# Designing a nanobody against a DUF3168 domain protein

This site posed a mixed chemical problem: nonpolar side chains on exposed strands lay beside acidic residues, so a binder had to cover the former while accommodating the charge of the latter. The target was a DUF3168 domain-containing protein from Methylobacteriaceae, possibly one domain of it. All structures and binding effects here were computed, and none was tested experimentally.

Target: MSPSFALQVLIHERLSAAPAVTALVPARDITDRHGRPARFPSITFGEGREYPLGGVKRDSARVSFDLHVWTDTPGTRDAKLIVDAARRALRDAPWEADGHAVLDLRFEGARYLPDPGATDITHGVLTLDAFMIELEDA

Starting nanobody: QVQLQESGGGLVQAGGSLRLSCAASGNIFSDDIMGWYRQAPGKEREFVAGIPNERTIYADSVKGRFTISRDNAKNTVYLQMNSLKPEDTAVYYCAAYLRRIGVHYWGQGTQVTVSS

Predicted starting complex, target first:
């Protein structure tokens, strides 16, 4: 299984299990969808980019991953609250999912965009950078 | 239960060396993940070095200067820090992730201060 997929699984599990996140965005609204969701607020998974780190085994990589936050309230406040809760839920490492470990998971940045089709919709993009390795069976 | 105890921190001049130790009490297996993280004032904790599956992995900022090693007989992990720079000043934390139970443990940290 790819590092990018394993990271997505881990992030989904961590966000869905974090009360500070699910109080703002119900677990059913944390989904793997492209584009504007049908319900607000929502978190959707974005594109991931894998950067293999080389070496003989090629078992380590950096993964850049976007998380999308969507709100239907005026301004950016609610989107920022959701991003902060997500960031806190993802703060600690190491973690394991699907035969991979995340040795480091760093916040690269966040930006907030108005939705051109709707006045009160805010689209937040949280960019994460992970340092990952493949693990052998325990 | 696992407890991790760091030692070996202190004040050192730039260009100097320190060796950190992390002694573990409890059962840690060779396929469990051990490593070092650090946190400078006002910054988030960051990965420094890890030793999963007897392999060594380093953050780019310390590659070539730091060496992680593990002594399974003593249940201890070491971080040899050479060519220290002021930007290496931080609290250094030992971490262990126990894969069989899916739990991670952290030490209390040891201060490393690198003066000019």

Numbering is sequential along each chain, not by an antibody scheme. Initially, the binder's framework F47 and CDR2 residues P52 and I57 together covered target L103, F131 and I133. Binder R55 and R99 formed salt bridges with target D59 and E96, respectively.

## 1. I33Y+H104M

Following I33Y+H104M, the binder was predicted to bind far more weakly than the starting design. In CDR1, I33 had rested on target L135, whereas tyrosine met L103 and F131. In CDR3, H104 had grazed target D92, P94 and W95, whereas methionine met L53 and F131. These nonpolar contacts belonged to a different pose, suggesting that the pair disturbed the original fit.

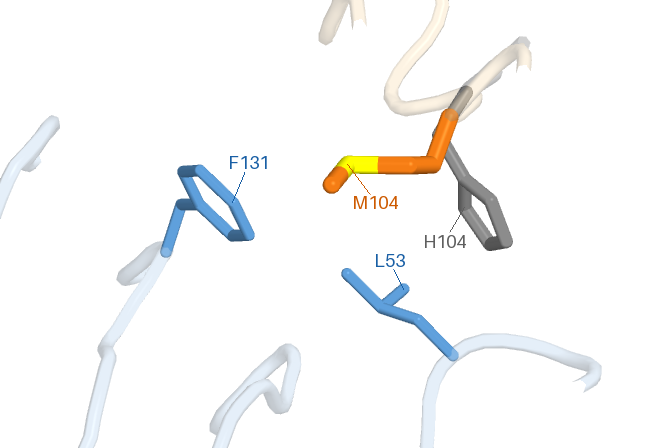
H104M near target L53 and F131, with the old binder laid onto the new pose (old side chain gray, new orange, target blue). Here and below, any dashes link polar atoms that lie close in one sampled model; the text goes by what most predictions agree on, which may be fewer bonds.

## 2. R99K+R100K

The R99K+R100K variant was expected to be much less able to bind. In CDR3, R99 had paired with target E96, touched L135 and hydrogen-bonded to the E136 backbone; lysine only brushed E96. Position 100 had no stable contact either way. Keeping the charge did not preserve the interactions here, though neither change was isolated.

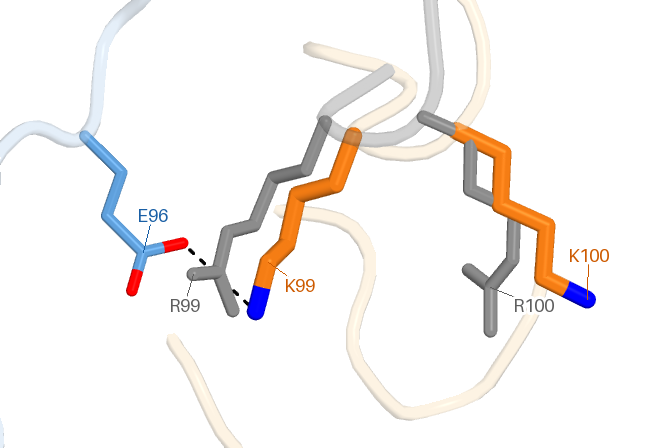
R99K+R100K near target E96, with the old binder laid onto the new pose.

## 3. I57L

Following I57L, predicted binding was enhanced, giving a new running best. This CDR2 leucine kept target L103 and I133 but let go of F131, and binder R55 lost its backbone hydrogen bond. Elsewhere, binder Y97 and H104 gained target W95, and binder W106 gained A93. Moving the side chain's branch point may have let the binder settle better along that stretch.

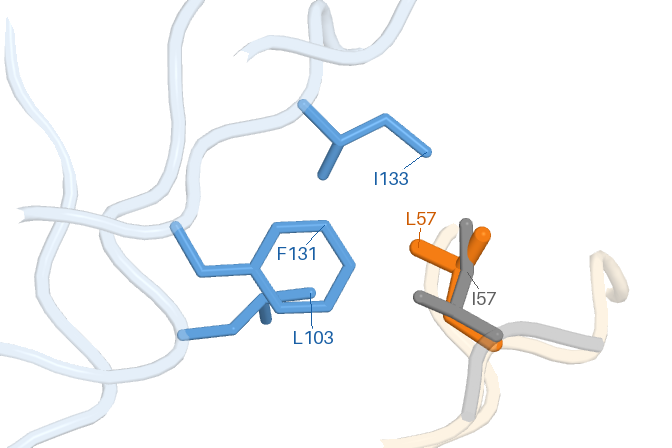
I57L beside target L103, F131 and I133.

## 4. D31M+R55W+L57F

The binder bearing D31M+R55W+L57F was predicted to stick far worse than the running best. CDR1 position 31 lost target A138. Tryptophan lay along target V56, K57 and R58, relieving a like-charge approach to K57 but sacrificing the D59 salt bridge. Phenylalanine added target S60 and F131, yet binder Y37, H104 and W106 lost contacts along A93–W95. Extra CDR2 bulk may have come at their expense.

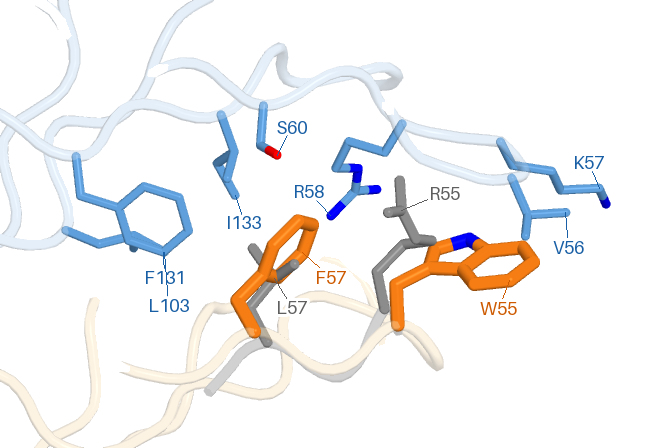
L57F and R55W with target V56, K57, R58, L103, F131 and I133.

## 5. N53R+R55K+V103E

N53R+R55K+V103E vs. the running best: stronger in prediction, so all three were carried forward. In CDR2, N53 had touched target L135 and E136; arginine kept L135 and formed a salt bridge with E96. K55 retained target D59, added I133 and E136, and hydrogen-bonded to the E134 backbone. CDR3 position 103 went from no stable contact to grazing target R14, while binder E44 lost its bridge to R87. Better pairing with the acidic rim was a plausible but unisolated cause.

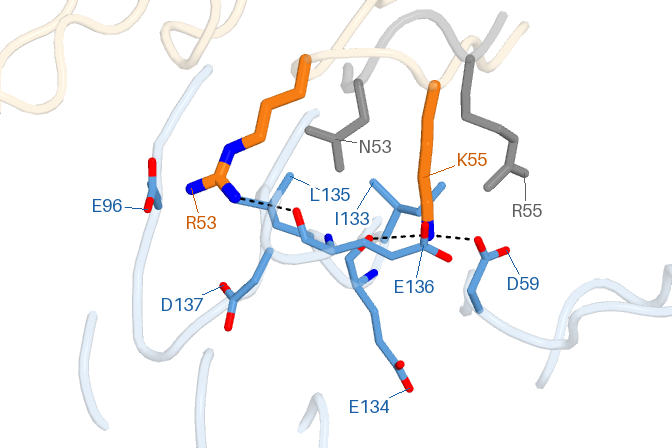
R55K and N53R with target D59, E96 and I133–D137.

## 6. K55R+H104Q

Following K55R+H104Q, the binder was predicted to bind more weakly. Neither new residue held a stable contact. Gone were K55's interactions, including the target D59 bridge, and H104's packing along target D92–W95, with its backbone hydrogen bonds to A93 and P94. Arginine had reached D59 in earlier designs, so it was not inherently unable to do so.

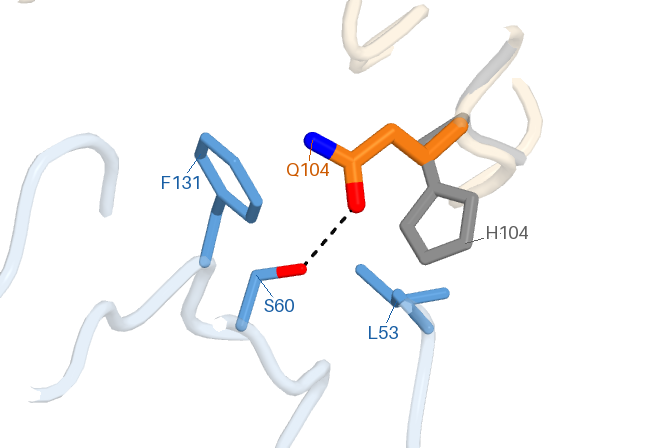
H104Q near target L53, S60 and F131, with the old binder laid onto the new pose.

## 7. R99K

The R99K variant was expected to bind about as well as the running best, and was not kept. Lysine packed less against target E96 but preserved the salt bridge. Unlike in variant 2, binder R100 was intact and R53 also engaged E96, so the tolerance may have depended on context.

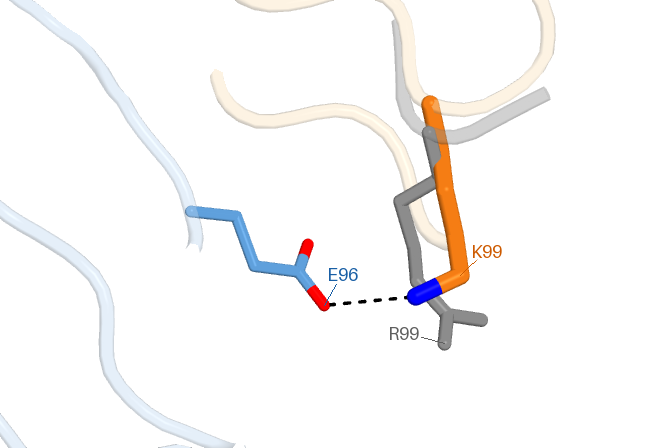
R99K beside target E96.

## 8. R53L

Following R53L, predicted binding was greatly reduced. Arginine had bridged to target E96 and lain against L135; leucine made no stable contact, and the pose changed. This single change suggested that a long, positive side chain helped orient the design, and that nonpolar character alone could not replace it.

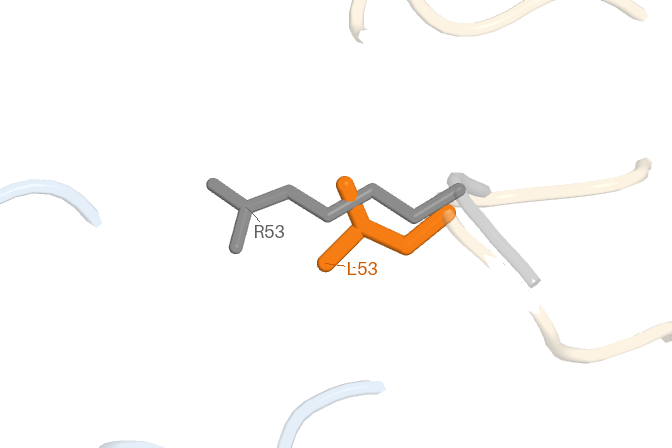
R53L, with the old binder laid onto the new pose and no target residue close enough to draw.

## 9. L57N+Y97I+R99T

The binder bearing L57N+Y97I+R99T was predicted to stick much worse than the running best. Its placement was too uncertain to assign contacts. The changes put an amide at the position facing target L103, F131 and I133, removed the CDR3 ring from P94–E96, and took a positive charge from E96. Any of these could have contributed.

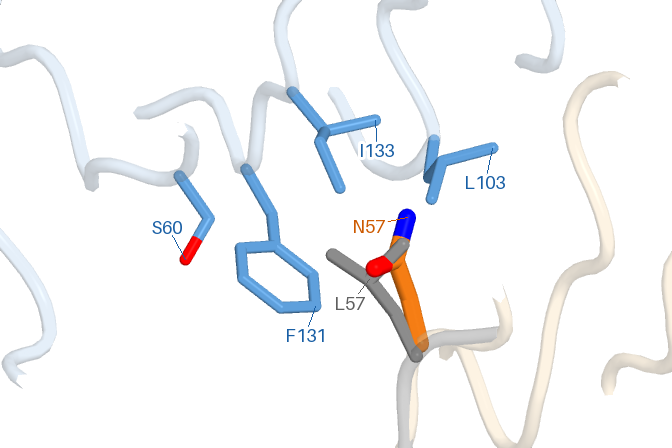
L57N near target S60, L103, F131 and I133, with the variant laid onto the earlier pose.

## 10. D31H+P52L+H104W

D31H+P52L+H104W vs. the running best: far weaker in prediction. Position 31 lost a marginal touch on target E96, and position 52 kept I133 but lost L103. Tryptophan met target P94 and L103 without histidine's backbone hydrogen bonds. The pose shifted, and new framework contacts, including binder E44 with target R91, apparently did not compensate.

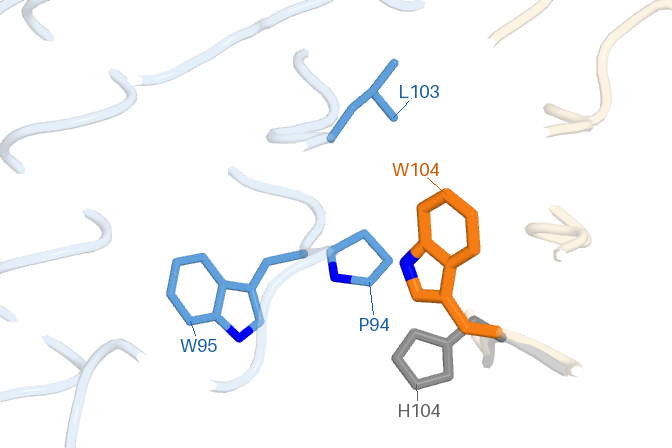
H104W near target P94, W95 and L103, with the old binder laid onto the new pose.

## 11. P52Y+Y97R+R99H

Following P52Y+Y97R+R99H, the binder was predicted to bind much more weakly. Position 52 moved from target L103 and I133 to L135 and E136. R97 bridged to target E96 but gave up tyrosine's packing on P94 and W95, while H99 hardly reached E96. In the shifted pose, binder R53 switched from E96 to E136. The new salt bridges seemingly could not replace the lost packing.

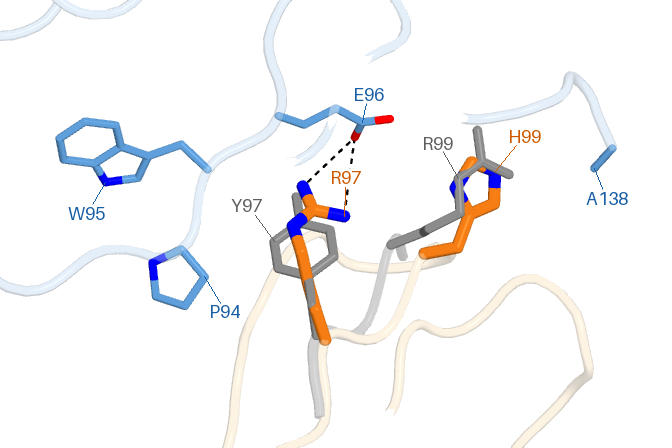
Y97R and R99H near target P94, W95 and E96, with the old binder laid onto the new pose.

## 12. Y58F

The Y58F variant was expected to be roughly as able to bind, and the running best stood. This CDR2 tyrosine had only skimmed target F131, and phenylalanine made no stable contact, so the hydroxyl appeared dispensable.

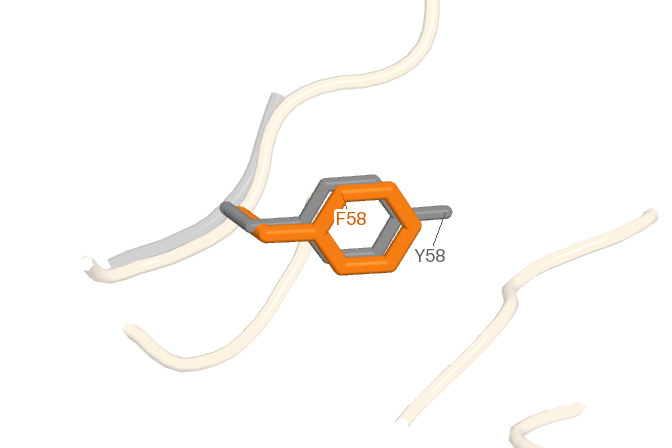
Y58F, with no target residue close enough to draw.

## 13. P52Y+K55R+L57I

Following P52Y+K55R+L57I, predicted binding was reduced. Y52 reached target L135 and the E136 backbone, R55 bridged to both D59 and E136, and I57 added L53, S60 and M132. However, positions 52 and 57 both left target L103, and the shifted pose took binder I33 and Y37 off P94. Those central contacts may have mattered more than the peripheral gains.

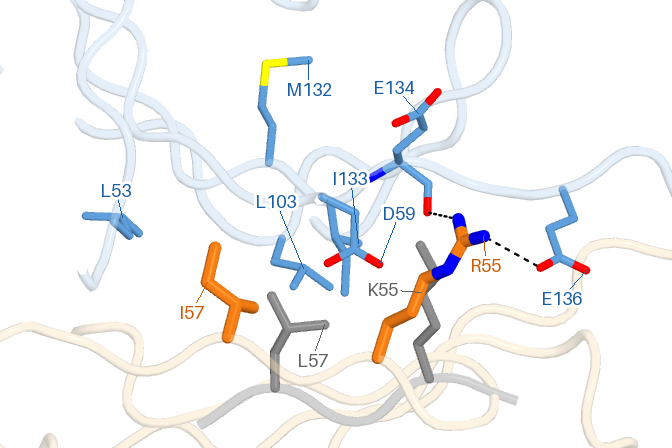
K55R and L57I with target L53, D59, L103, M132, I133, E134 and E136.

## 14. L57S+A95L+R99P

The binder bearing L57S+A95L+R99P was predicted to stick far worse than the running best. No reliable pose emerged. Serine offered little to the nonpolar patch, leucine enlarged a CDR3 residue that had just touched target P94, and proline removed a partner of E96 while constraining the loop. Their effects could not be separated.

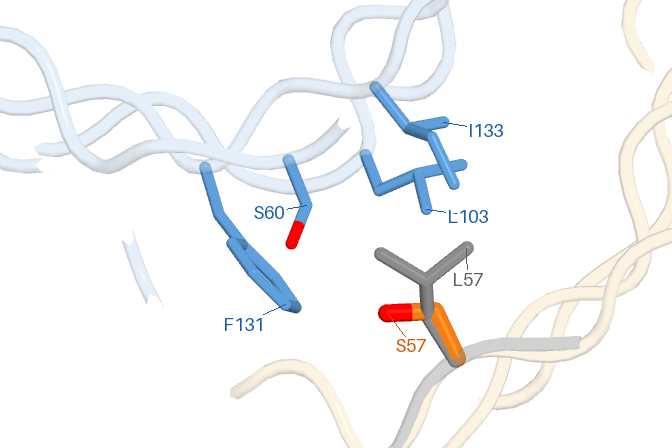
L57S near target S60, L103, F131 and I133, with the variant laid onto the earlier pose.

## 15. D31L+I33V+H104E

D31L+I33V+H104E vs. the running best: much weaker in prediction, with no dependable placement. D31 had been marginal, while I33 had packed against target P94, E96 and A101. Glutamate replaced the histidine along target D92–W95 and might have been repelled by D92, though this was not isolated.

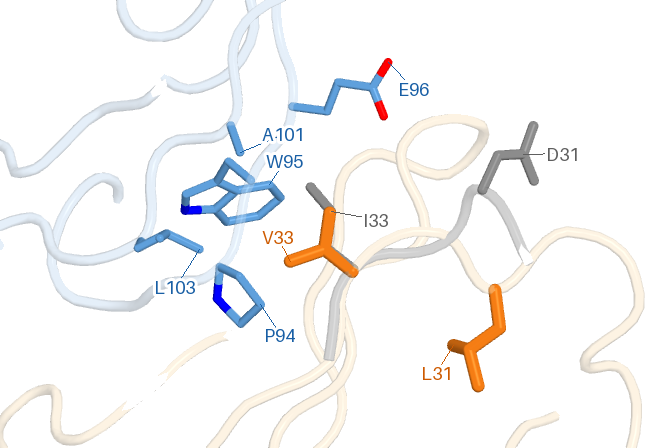
I33V and D31L near target P94–E96, A101 and L103, with the variant laid onto the earlier pose.

## 16. D32S+I33V

Following D32S+I33V, the binder was predicted to bind more strongly, and both CDR1 changes were kept. Position 32 had no stable contact before or after, and valine retained isoleucine's partners. Binder P52 gained target A101 and K55 gained a bridge to D137, while R99 lost its E96 bridge and W106 its A93 hydrogen bond. Less bulk and less negative charge may have suited this acidic surface, but the contacts did not settle the cause.

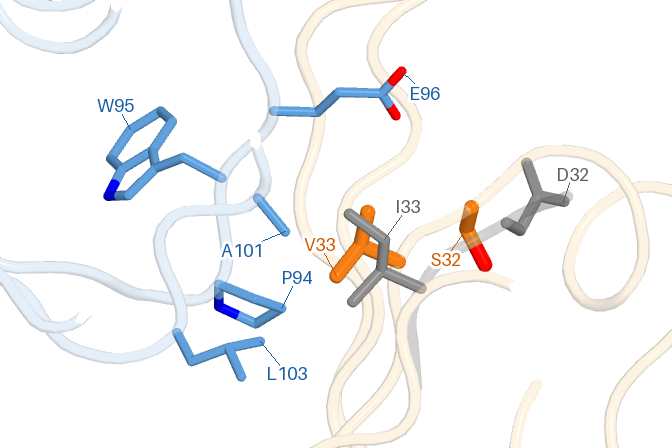
I33V and D32S with target P94–E96, A101 and L103.

## What the predictions favor

Variant 16 was the best overall, combining D32S+I33V+N53R+R55K+I57L+V103E. It had a confidently modeled interface and far stronger predicted binding than the start.

Final nanobody: QVQLQESGGGLVQAGGSLRLSCAASGNIFSDSVMGWYRQAPGKEREFVAGIPREKTLYADSVKGRFTISRDNAKNTVYLQMNSLKPEDTAVYYCAAYLRRIGEHYWGQGTQVTVSS

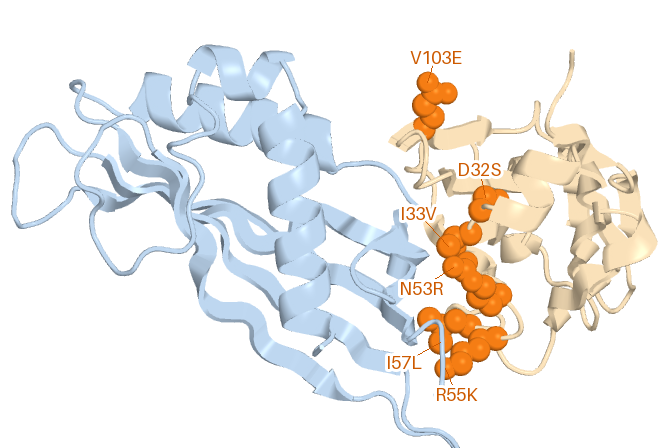
The final complex, with the target pale blue, the binder pale orange and side chains differing from the start as orange spheres.

The predictions favor compact nonpolar side chains at binder positions 33, 52 and 57, alongside framework F47, covering target P94, A101, L103, F131 and I133. They favor keeping the rings of binder Y37, Y97 and H104 along target D92–E96, where histidine also hydrogen-bonded to the backbone. Around the rim they favor long, positive binder side chains: R53 for target E96, K55 for D59 and D137, and R99, which finally paired with E13. Binder position 58 tolerated losing its hydroxyl.

They disfavor leucine at binder position 53. Bulkier residues at 33 or 52, polar residues at 57 and replacements of Y97 or H104 also accompanied weaker predicted binding, though only in combination with other changes. Above all, they argue against gaining peripheral contacts at the cost of the fit over target P94 and L103.